# Nanobody design review: a TIGR02646 family protein

The target is a TIGR02646 family protein from Prevotellaceae.

Target sequence: MDKLEDFIISEPYQVTDEDEAAFQEASPDEKDKDHWKKDCLDEFKERFRDDMEPKQNYICAYCRLELHPNEVTPEIEHIVPKSEKPNWMYDPFNLCISCKLCNTKKSTKEVLRDNTIEELPHNSDAYLLIHPHLDRYSDHIEFVGDVLYKAKGDSDSKGAKTIEICELNRLEVAIARAIQCINKHGIGQHYIDFLLLMDNPMNRKLIKDENVERFKKKLKERIRVYLERQRQ

Starting nanobody: EVQLLESGGGEVQPGGSLRLSCAASGFTLSSSDMSWYRQAPGKQREWVSEIDTRGDTLYAESVKGRFTISRDNAKNTLYLQMSSLRAEDTAVYYCAKDIIGRYGYFEYHWGQGTLVTVKP

However plausible, the structures and binding effects described here are computed, not measured.

## Charge pairs and packing around target K218

Step 1 changes the binder's D to N at position 33, in CDR1, and F to Y at position 106, in CDR3. The variant is predicted to bind much more weakly than the starting design, which remains the baseline. No reliable pose emerges, so only the old contacts offer clues. N cannot keep D33's salt bridge to target K218, while Y adds a hydroxyl where F106 rests against target L171, E172, I175 and R222. Either could be costly.

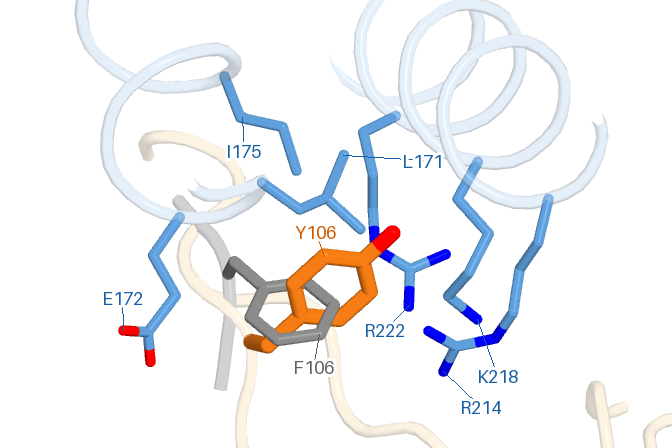
F to Y at position 106, with the old side chain gray, the new one orange, and target residues including L171, I175 and R222 blue. Here and below, any dashes link polar atoms that lie close in one sampled model; a bond that most other predictions lack is treated as absent in the text.

Step 2 makes L to D at position 58, in CDR2, and D to E at position 98, in CDR3. The pair is expected to reduce affinity sharply and is dropped. In the baseline, L58 lies against target R214, and D98 forms salt bridges with target K218 and R222. Replacing nonpolar packing with a charge, or lengthening the acid, may disturb this arrangement, but the variant's pose is too uncertain to tell.

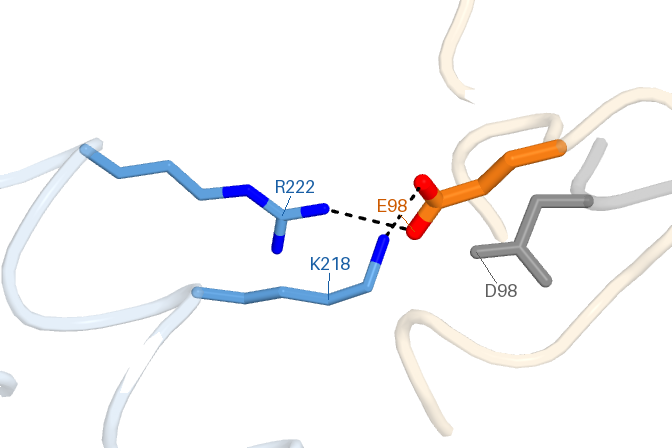
D to E at position 98, beside target K218 and R222.

## The basic helix and the target's E71 loop

Step 3 combines E to D at position 50, in CDR2, with Y to H at position 103, in CDR3. This design is predicted to bind more tightly and becomes the baseline. The shorter acid keeps its salt bridge to target R214 and packs against it, but loses target K218. H103 still lies against target E71, without the tyrosine's backbone hydrogen bond there or its contact with target H68. These contacts do not readily explain the gain.

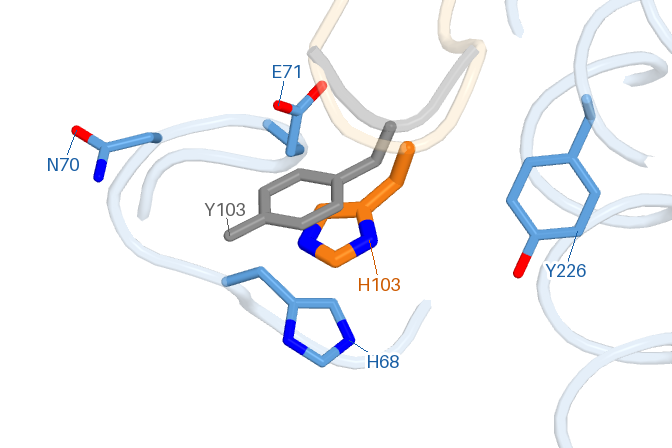
Y to H at position 103, with target H68, N70, E71 and Y226.

Step 4 introduces L to S at position 58, D to E at position 98 and G to T at position 101. Together they are expected to enhance affinity greatly, and all three enter the baseline. S58 trades packing against target R214 for a hydrogen bond to target K217. E98 pairs with target K218 but no longer R222. Where G101 only grazed the target, T101 packs against and hydrogen-bonds to E71, and makes a backbone hydrogen bond with target R222, plausibly anchoring CDR3.

The surroundings also shift. Binder W47 meets target E210, D50 gains a salt bridge to target K218, and T57 gains a backbone hydrogen bond with target K217. Binder Y37, D52 and R102 lose their bonds to target R214, K217 and E71, respectively. No single mutation can take the credit, though E98's presence here casts suspicion on D58 in step 2.

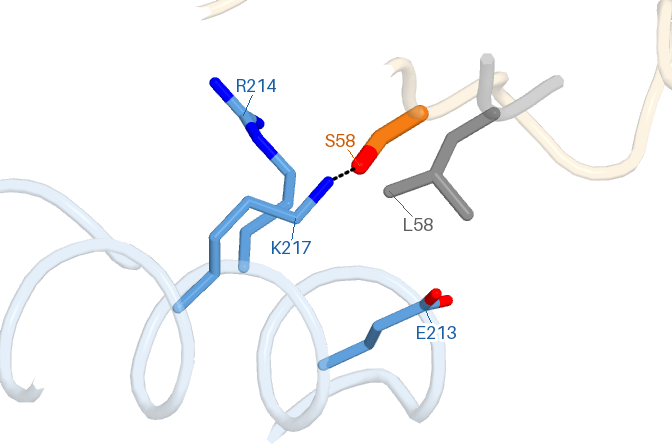
L to S at position 58, near target E213, R214 and K217.

## CDR3 and its surroundings

Step 5 alters CDR3 with E to Q at position 98, G to D at position 104 and E to R at position 107. Much weaker binding is predicted, and the baseline stands. The variant has no dependable pose. Q removes the charge that pairs with target K218, and D may crowd the space where G104 skims target I175, A176, I179 and the acids E71 and E172. Binder E107 makes only glancing contact, so its charge reversal is harder to interpret.

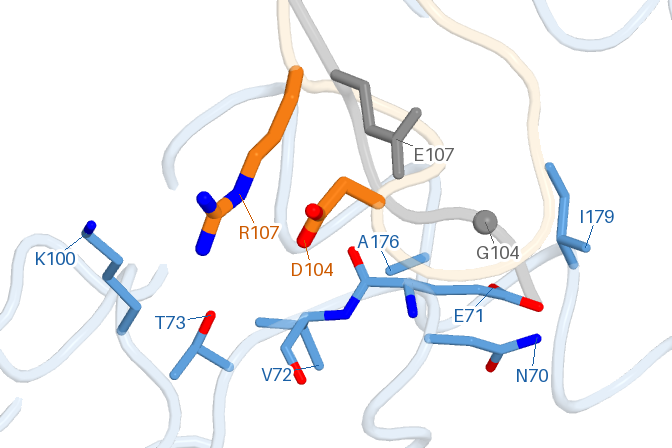
G to D at position 104 and E to R at position 107, overlaid on the baseline pose near target N70, E71, A176 and I179.

Step 6 tries D to E at position 56, E to Y at position 98 and Y to H at position 105. These mutations are expected to reduce affinity substantially and are not kept. Binder D56 hardly reaches target K217, so the other sites seem likelier causes, though the new pose is unresolved. Y98 cannot form a salt bridge, and histidine may poorly replace Y105, which nestles among target L65, E71, V72 and L101 and hydrogen-bonds to the backbone of target E66.

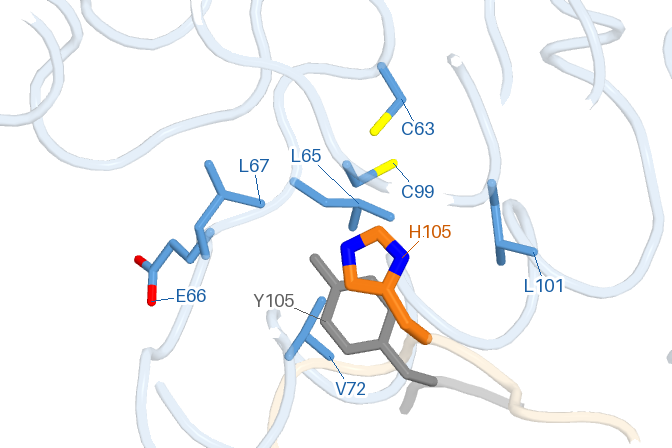
Y to H at position 105, among target L65, E66, V72 and L101.

Step 7 makes I to D at position 100, H to Y at position 103 and E to D at position 107. The design is predicted to bind far more weakly and is set aside, despite new salt bridges from D100 to target R222 and D107 to target K100. I100's packing against target I175 and K218 disappears. Y103 still contacts target H68 and E71, but lacks histidine's side-chain hydrogen bond to E71 and its backbone bond with target Q180.

Elsewhere, binder D52 and R102 regain their earlier bonds, while D50, T57 and E61 lose theirs to target K218, K217 and E210. The added charge pairs apparently do not make up for these losses.

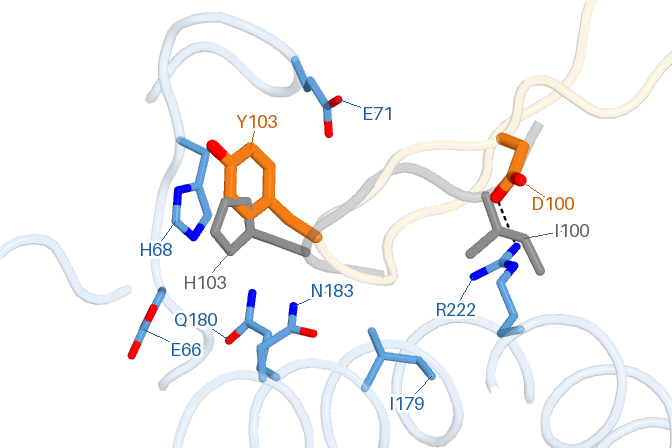
H to Y at position 103 and I to D at position 100, with target H68, E71, Q180 and R222.

Step 8 brings D to L at position 56, E to T at position 98 and Y to R at position 108. A large drop in affinity is expected, leaving the baseline unchanged. The variant cannot be placed with confidence. Binder D56 and Y108 only brush target K217 and E172, so the clearest loss is E98's salt bridge to target K218, although its effect is not isolated.

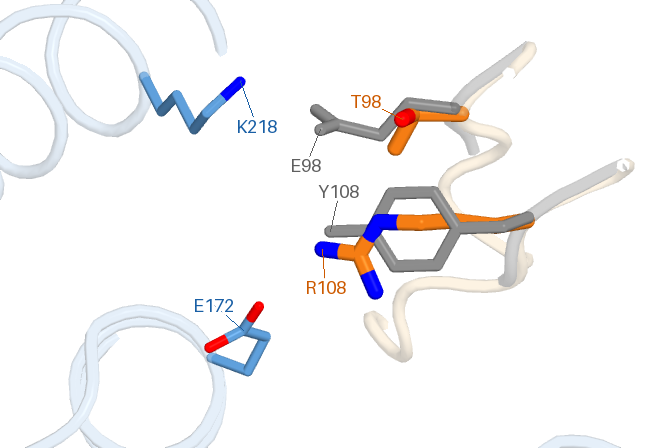
Y to R at position 108 and E to T at position 98, overlaid on the baseline pose beside target E172 and K218.

## The CDR2 and CDR3 contact surfaces

Step 9 pairs D to W at position 50 with H to M at position 103. The variant is predicted to bind much more weakly and is discarded. Its pose is uncertain, but both mutations remove polar chemistry. Tryptophan puts a bulky neutral ring where D50 pairs with target R214 and K218, and methionine cannot reproduce histidine's side-chain hydrogen bond to target E71.

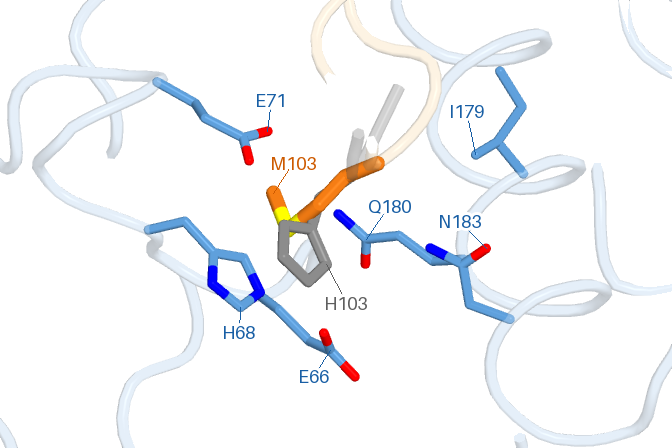
H to M at position 103, overlaid on the baseline pose near target H68, E71 and Q180.

Step 10 changes R to Y at position 54, E to K at position 98 and R to L at position 102. The set is expected to reduce affinity greatly and is not adopted. With no trustworthy pose, the likely reasons are electrostatic: R54's salt bridge to target E221 is removed, and K98 would face the like charge of target K218. Binder R102 makes a backbone hydrogen bond with target N183, which leucine need not break.

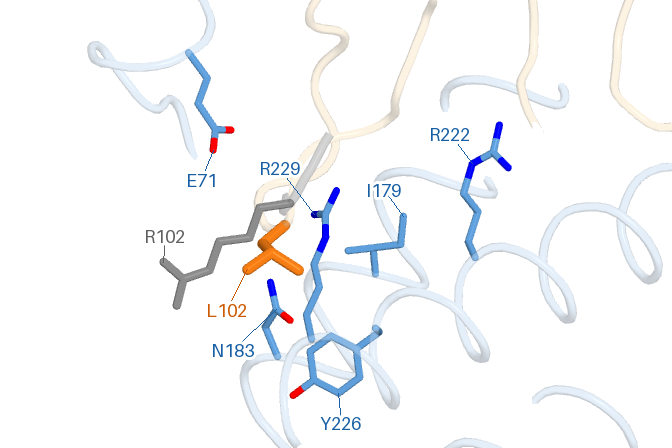
R to L at position 102, with target E71, I179, N183 and R222.

Step 11 applies D to E at position 50, T to S at position 53 and S to L at position 58. Binding is predicted to be far weaker, so the baseline holds. No convincing pose results. Binder T53 scarcely meets target E221, while the other mutations restore starting residues. The larger E and L may fit poorly where D50 and S58 engage target R214, K218 and K217, in keeping with steps 3 and 4.

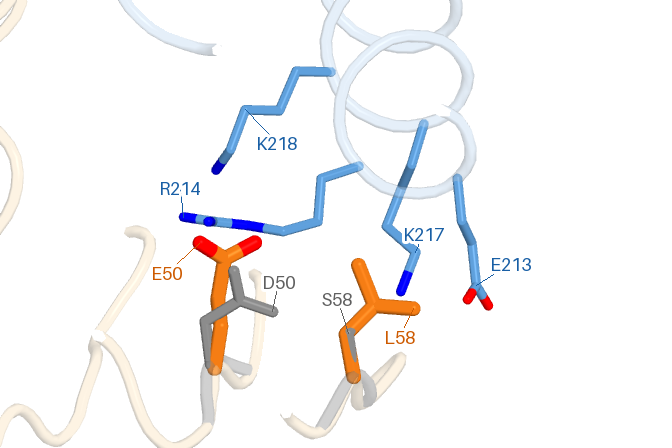
D to E at position 50 and S to L at position 58, overlaid on the baseline pose along target R214, K217 and K218.

Step 12 tests D to R at position 52 and G to L at position 104. Affinity is expected to fall steeply, and neither is retained. The pose is again unresolved. Binder D52 sits at the edge of contact with target K217, which arginine could repel. Leucine, like aspartate in step 5, may need more room than G104 has beside target I175, A176 and I179.

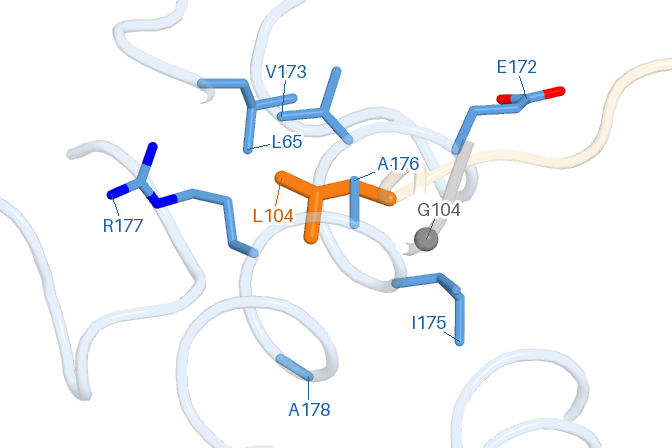
G to L at position 104, overlaid on the baseline pose beside target E172, I175 and A176.

Step 13 combines L to F at position 29, S to L at position 58 and Y to P at position 105. This design is predicted to bind much more weakly and is not carried forward. It gives no reliable complex. Binder L29 has no consistent target contact, but leucine at 58 forfeits serine's hydrogen bond to target K217. Proline removes Y105's aromatic packing and hydroxyl, and may also distort CDR3.

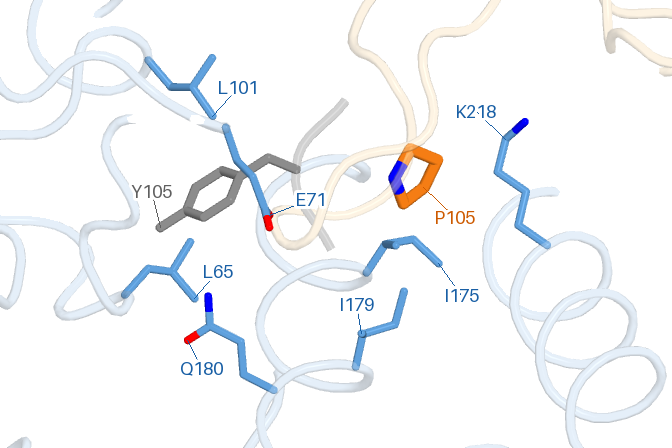
Y to P at position 105, overlaid on the baseline pose near target L65, E71 and L101.

Step 14 makes T to N at position 101 and F to Y at position 106. The mutations are expected to reduce affinity sharply, and the baseline stays. Without a settled pose, the explanation is tentative. Asparagine may not reproduce T101's fit against target E71, and tyrosine's hydroxyl may be unwelcome beside target L171 and I175. Y106 also appears in step 1, but is never tested alone.

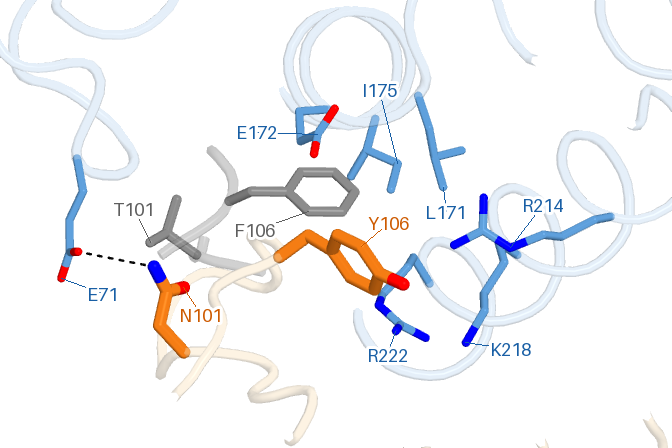
F to Y at position 106 and T to N at position 101, with target E71, L171, I175 and R222.

## The whole interface

The best design comes from step 4 and carries D50, S58, E98, T101 and H103. It is predicted to bind far more tightly than the start, with moderate confidence in the modelled interface.

Final nanobody: EVQLLESGGGEVQPGGSLRLSCAASGFTLSSSDMSWYRQAPGKQREWVSDIDTRGDTSYAESVKGRFTISRDNAKNTLYLQMSSLRAEDTAVYYCAKEIITRHGYFEYHWGQGTLVTVKP

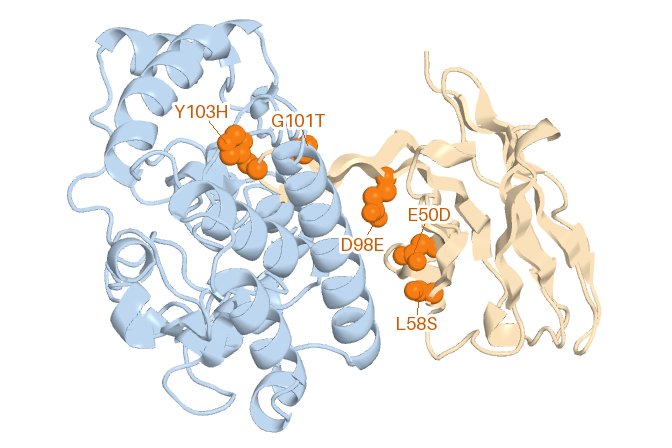
The final complex, with the target pale blue, the binder pale orange and side chains that differ from the start as orange spheres.

Along the target's basic helix, the predictions favor binder acids D33, D50 and E98 facing K218, with D50 also reaching R214. A small polar S58 suits target K217, framework W47 covers target E210 and R214, and R54 pairs with target E221.

In CDR3, they favor hydrogen-bonding T101 and H103 at target E71, nonpolar I100 and F106 around target I175, glycine at 104, and aromatic Y105 against target L65, V72 and L101. They disfavor combinations that remove the acids at 33, 50 or 98, enlarge position 104, replace Y105, or make 100 or 106 more polar. Because every step changes several residues, each single-position preference remains an inference.